Designing a minibinder against a DUF1064 domain-containing protein

A tryptophan, flanked on its strand by a phenylalanine and a leucine, marks the site on this DUF1064 domain-containing protein from a marine sediment metagenome. The binder is a helical miniprotein of 89 residues. Nothing here is measured: the structures are computed, and the effect of each change is inferred from how a prediction rates the interface.

Target sequence: MNGKKKYRNTPTYYNGLRFDSKAEGARAQELDMQKHVGAILFWLPQVTFRLGCAENKYRVDFLVVTKEGVRAEDVKGMETAKFKRDKKLWKAYGPCDLWIVRRQAKGWKMDIVEPSNTGQA

Starting binder sequence: MSEREELRELFRELVELAKEGKPVPPLVQKVLAVVIGYGSPEERAEQFRQVERQIDEGDDRLFGSPGASPEEIKRAKRELKETYRRLVR

Each candidate is compared with the parent, the best design up to that point. All substitutions are in the binder.

Problem: R8, in the binder's first helix, rests against the target's P95. What does R8T do?

Solution: This candidate is expected to be a weaker binder, and the parent stays. It cannot be placed reliably on the target. Threonine may be too short to cover P95, and its branched side chain also suits a helix less well.

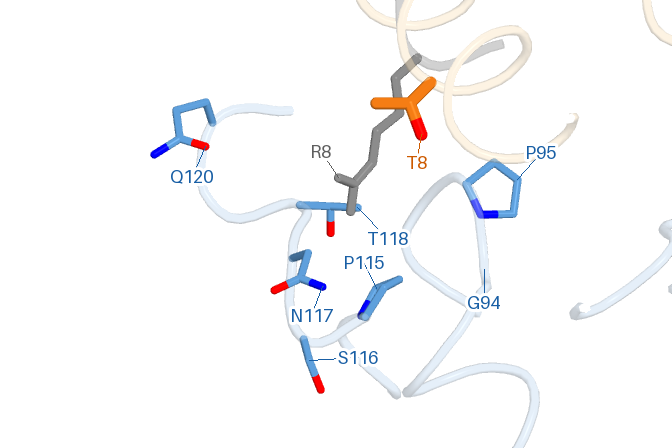
R8T near target G94, P95 and N117, with the old side chain gray, the new one orange and target residues blue. In every panel, a dashed line is a polar contact in that particular model; only those that persist from model to model count as bonds in the text.

Problem: R4 in the first helix hydrogen-bonds to the backbone of target A92, G94 and S116. V35 in the second helix touches target V47, and loop residue G58 has no regular partner. What follows from R4S, V35I and G58M?

Solution: The trio is predicted to improve binding and is carried forward. The binder shifts: S4 bonds to the backbone of target Y93, I35 stays on V47, and M58 reaches F42. Binder R8 gains a bond to the target's G94 backbone. Extra hydrophobic cover may help, but no single substitution can be credited.

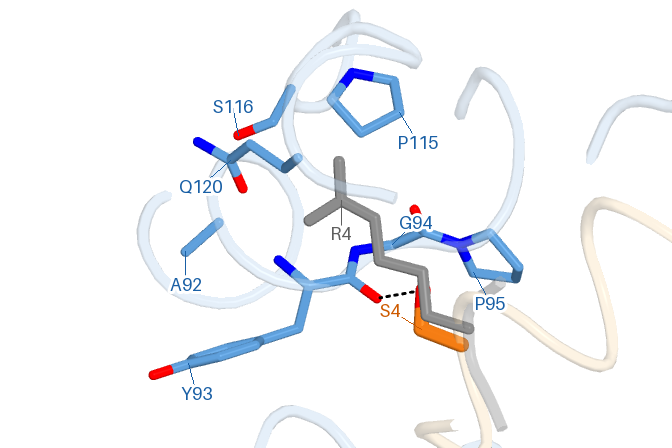
R4S beside target A92, Y93, G94 and S116.

Problem: A18 in the first helix grazes target L41 and K67. In the third helix, R53 contacts target N15 and L17, while E57 bonds to N15 near the like-charged D32. How do A18G, R53Y and E57A fare?

Solution: Predicted binding is about the same, so the parent is kept. G18 remains marginal, Y53 bonds to target N15 and touches L17, and A57 only brushes K35. Losing a hydrogen bond may be offset by easing the repulsion from D32.

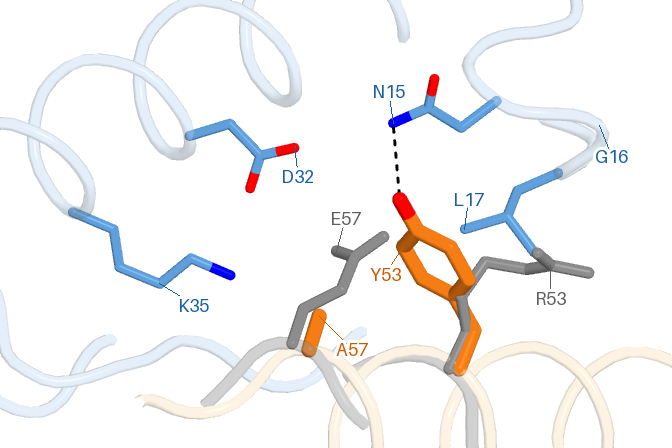
R53Y and E57A with target N15, L17, D32 and K35.

Problem: E43 in the third helix has no lasting contact in this parent, and loop residue L62 lies on target L41 and F42. What happens with E43D and L62D?

Solution: The pair is predicted to impair binding and is dropped. The pose moves, with D43 forming a salt bridge to target R59 and D62 one to K67. D62 still touches L41 but leaves F42. Exposed salt bridges may be poor payment for placing a charge on a hydrophobic patch.

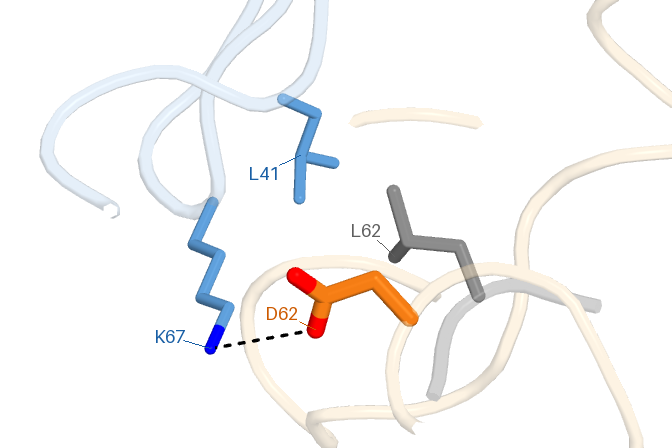
L62D near target L41 and K67, with the old binder superimposed on the new pose.

Problem: L7 in the first helix sits against target F49 and P95. What is the effect of L7K?

Solution: A much weaker binder is expected, and the parent stands. No dependable binding arrangement emerges. The likely cause is a charged group forced against nonpolar rings, close to the target's positive R50.

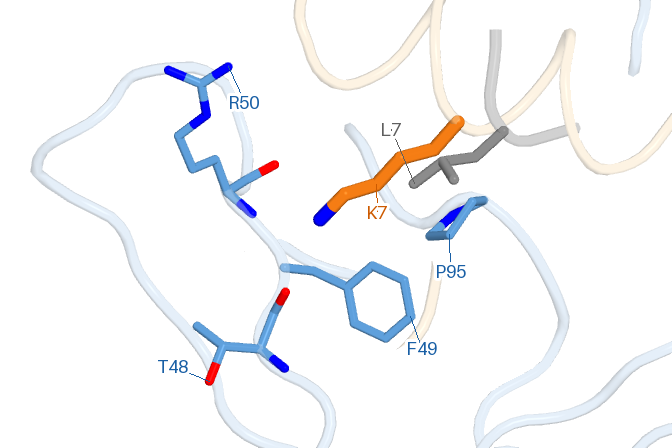
L7K overlaid on the parent's pose, near target F49, R50 and P95.

Problem: V24, in the loop after the first helix, makes no consistent target contact. What comes of V24I?

Solution: This candidate is expected to be a stronger binder and becomes the parent. I24 has no consistent contact either, so the interface offers no explanation. The added bulk may improve the binder's own packing.

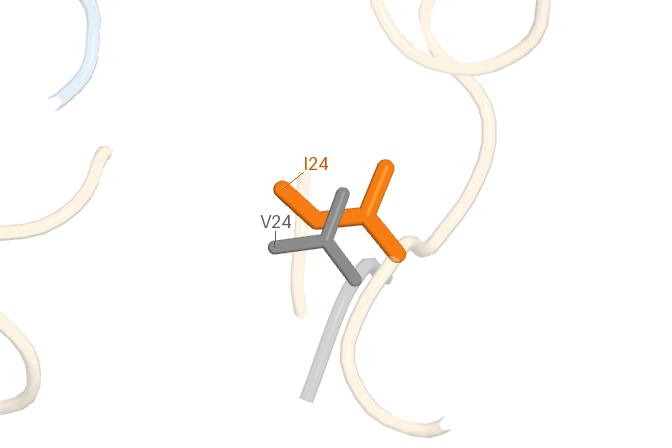
V24I, with no target residue near enough to draw.

Problem: Q47 in the third helix hydrogen-bonds to the backbone of target P45. How does Q47E fare?

Solution: It is predicted to impair binding severely and is discarded. The complex is too uncertain to describe. Proline's backbone offers only a carbonyl oxygen, which needs a hydrogen-bond donor. Glutamine's amide can donate, whereas a charged glutamate cannot, which probably explains the loss.

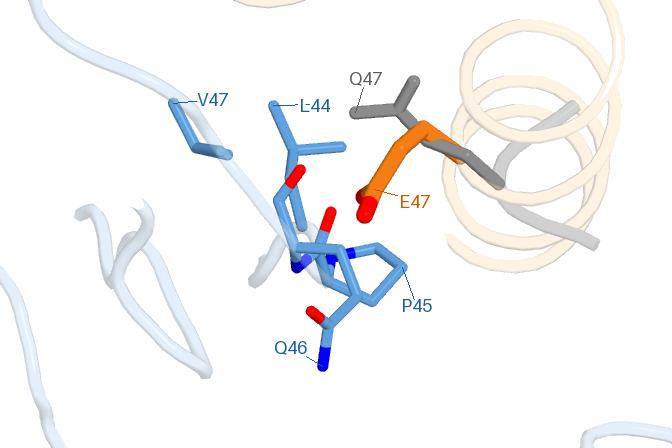
Q47E set onto the parent's pose, beside target L44, P45 and Q46.

Problem: E3 in the first helix forms a salt bridge with target R50, loop residue Y38 touches T48 and K57, and Q47 bonds to the P45 backbone. What do E3I, Y38D and Q47L do together?

Solution: The result is expected to be a far weaker binder, with no trustworthy placement, and the parent remains. The candidate gives up a charge pair, an aromatic surface and a donor at once. Leucine's inability to bond to P45 fits the Q47E result, though the blame cannot be apportioned.

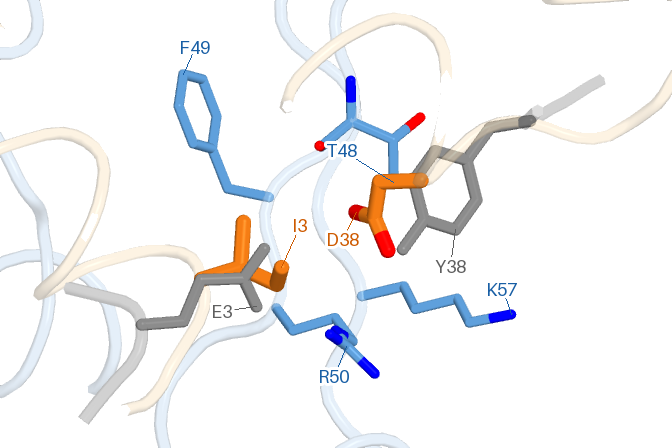
Y38D and E3I on the parent's pose, with target T48, R50 and K57.

Problem: Loop residue F63 has no stable partner on the target. What does F63L bring?

Solution: The substitution is predicted to improve binding and is retained. The binder's L63 also lacks a stable partner, so contacts do not account for the gain. Leucine may simply fit the binder's loop better.

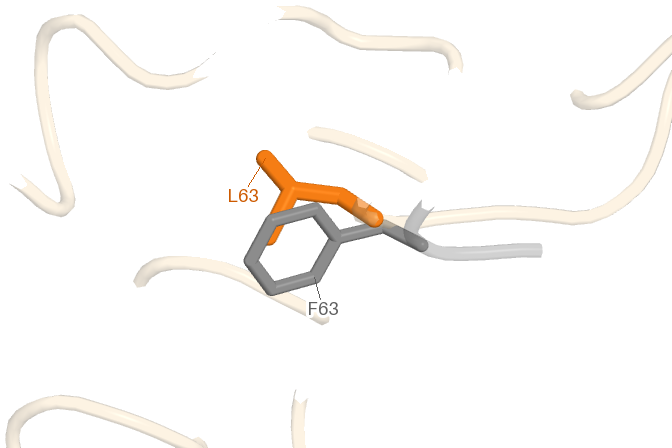
F63L, with no target residue within drawing range.

Problem: V28 in the second helix rests on target F42. What changes with V28M?

Solution: Binding is predicted to be essentially unchanged, and V28 stays in the parent. M28 touches the same F42, while binder R8 loses contact with target T118. Either hydrophobic side chain seems adequate here.

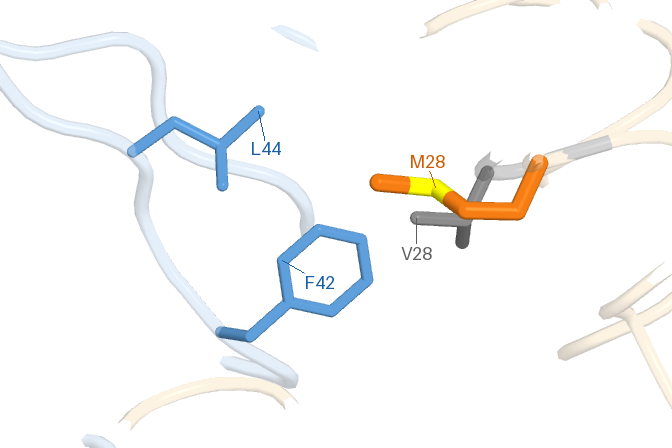
V28M next to target F42 and L44.

Problem: V31 in the second helix only skims target L63, and Q50 in the third lies against target L17 and P45. What results from V31L and Q50E?

Solution: A stronger binder is expected, and both substitutions pass into the parent. L31 contacts target F42, L44 and L63, and E50 adds W43 to its neighbors. Binder E46 also gains a salt bridge with target R18. Leucine plausibly fills space that valine left open, but neither change is tried alone.

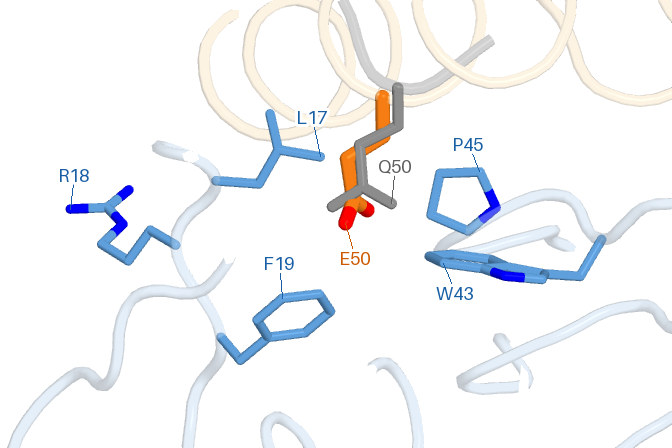
Q50E among target L17, R18, W43 and P45.

Problem: In the first helix, V15 touches target K67 and G69, and K19 touches K67. In the third, E43 pairs with target R59, and R53 now pairs with D32 near the like-charged K35. How do V15L, K19L, E43S and R53L fare?

Solution: They are predicted to impair binding greatly, and none is kept. The binder finds no convincing position. Removing salt bridges may contribute, as may crowding at position 15, but these effects cannot be separated.

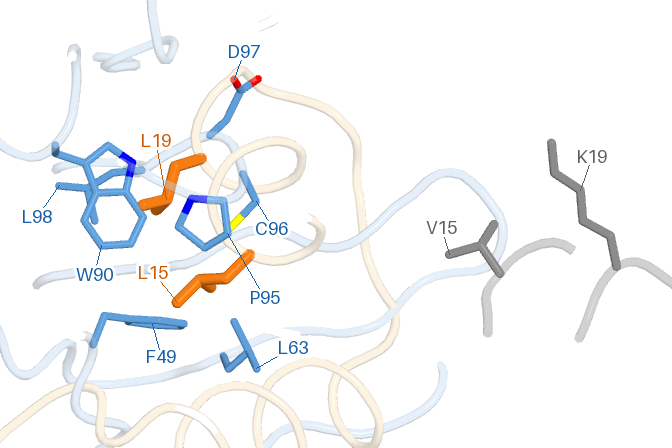
V15L and K19L superimposed on the parent's pose, with target F49, L63, P95 and C96.

Problem: E5 in the first helix brushes target A121, E50 lies on L17, W43 and P45, and binder L62 touches L41. What follows from E5L, E50R and L62T?

Solution: This candidate is expected to be a much weaker binder and is set aside. L5 has no regular contact, R50 leaves target W43 and bonds to Q46, and T62 moves to F42. The salt bridges from binder E46 to target R18 and from binder R53 to target D32 disappear. Reversing the charge at position 50 may unsettle these pairs, although the other changes could also matter.

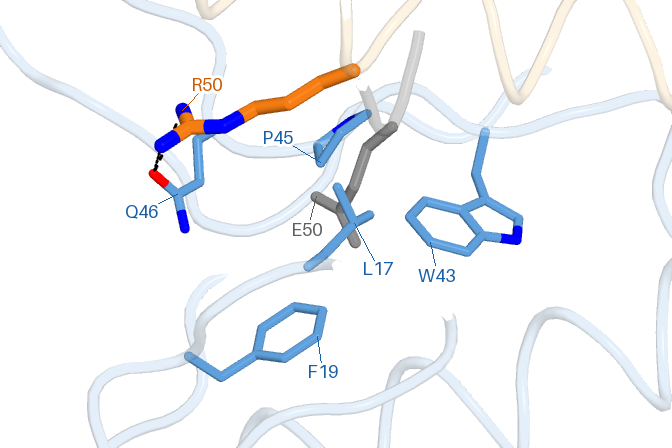
E50R with target L17, W43, P45 and Q46.

Problem: L7 sits on target F49 and P95, third-helix E46 pairs with target R18, and Q47 bonds to the backbone of target P45 and Q46. What do L7F, E46Q and Q47F do?

Solution: Together they are predicted to impair binding sharply, leaving the parent in place. The docking is unresolved. Like glutamate and leucine, phenylalanine at 47 cannot donate a hydrogen bond, making it a likely suspect. A ring at 7 might also be too bulky.

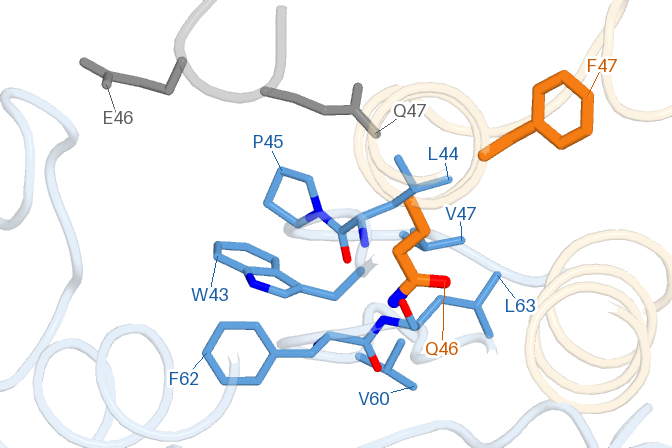
Q47F and E46Q mapped onto the parent's pose, with target W43, L44, P45 and V47.

Problem: K19 in the first helix leans on target K67. What is the effect of K19R?

Solution: Predicted binding hardly moves, and the parent is unchanged. R19 adds a hydrogen bond to the K67 backbone, while binder E46 loses its salt bridge with target R18 and touches L17. The gain and loss may cancel.

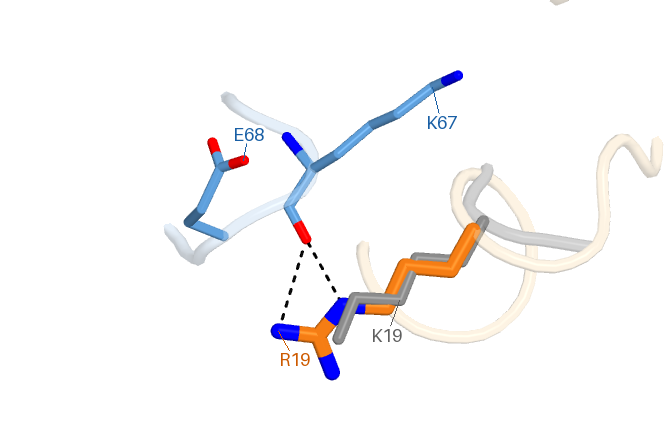
K19R beside target K67 and E68.

Problem: S4 and R8 bond to the backbone of target Y93 and G94, respectively, and R8 also covers P95. L32 in the second helix has no persistent contact, and Q54 in the third bonds to target K35 and the W43 backbone. What comes of S4V, R8N, L32M and Q54V?

Solution: A far weaker binder is expected, so all are rejected. No credible complex is modelled. Valine side chains cannot make hydrogen bonds, and asparagine, like threonine earlier, lacks arginine's reach. Any of these losses could be responsible.

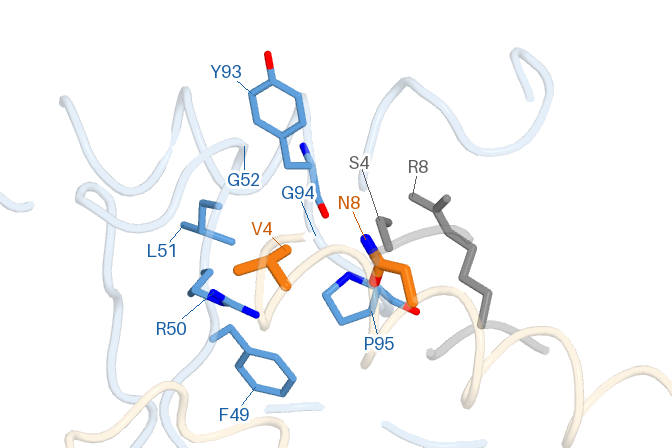
R8N and S4V placed on the parent's pose, near target Y93, G94 and P95.

Problem: K19 touches target K67, V28 now only grazes F42, loop residue I36 has no regular partner, and E46 pairs with target R18. How do K19R, V28M, I36A and E46Q fare?

Solution: The combination is predicted to improve binding and is adopted. R19 bonds to the target's K67 backbone, M28 lies on F42, and Q46 rests against R18 and bonds to its backbone. A36 has no regular contact, and binder I24 now reaches target F42. K19R and V28M were each neutral alone, so the gain may come from I36A, E46Q or the substitutions acting together.

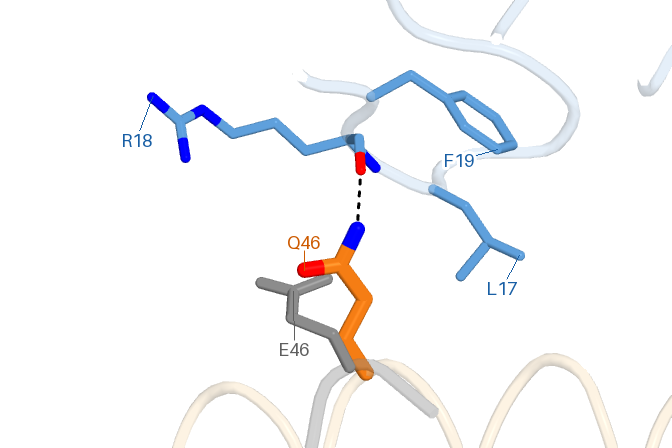
E46Q alongside target L17, R18 and F19.

This last parent is the best design overall. Its modelled interface is confident, and it is expected to be a much stronger binder than the starting design.

Final binder sequence: MSESEELRELFRELVELAREGKPIPPLMQKLLAVIAGYGSPEERAQQFREVERQIDEMDDRLLGSPGASPEEIKRAKRELKETYRRLVR

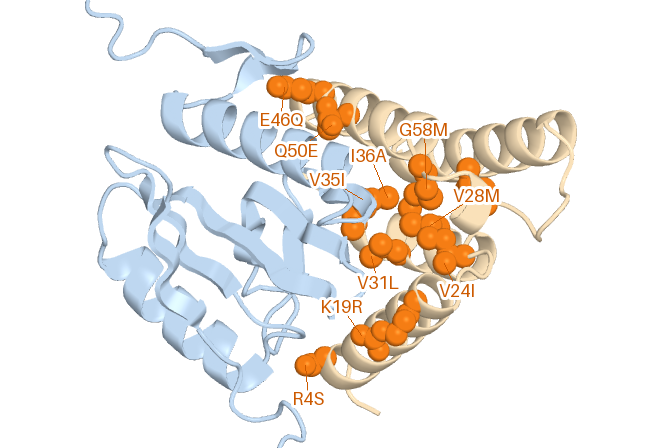
The final complex, with the target pale blue, the binder pale orange and side chains that differ from the start as orange spheres.

The predictions favor a binder that covers the target's nonpolar patches. Binder L7 and F11 lie on target F49 and P95, while I24, M28, L31, I35, V51, M58 and L62 spread over target L41, F42, L44 and V47. Hydrophobic side chains suit these positions. Lysine at 7 is strongly disfavored, and polar residues at 62 appear only in candidates predicted to bind more weakly.

They also favor hydrogen bonds to the target's exposed backbone. The clearest cases are glutamine at binder position 47, donating to target P45, and a long arginine at 8, reaching G94 and covering P95. Glutamate at 47 and threonine at 8 are each disfavored on their own. Binder S4 and Q54 add similar bonds, with less direct evidence of their worth.

Salt bridges from binder E3, E43, R53 and E57 to target R50, R59, D32 and K35, respectively, complete the interface, but none is tested alone, and new ones do not guarantee a predicted gain. Small hydrophobic adjustments without direct contact, such as V24I and F63L, are also favored.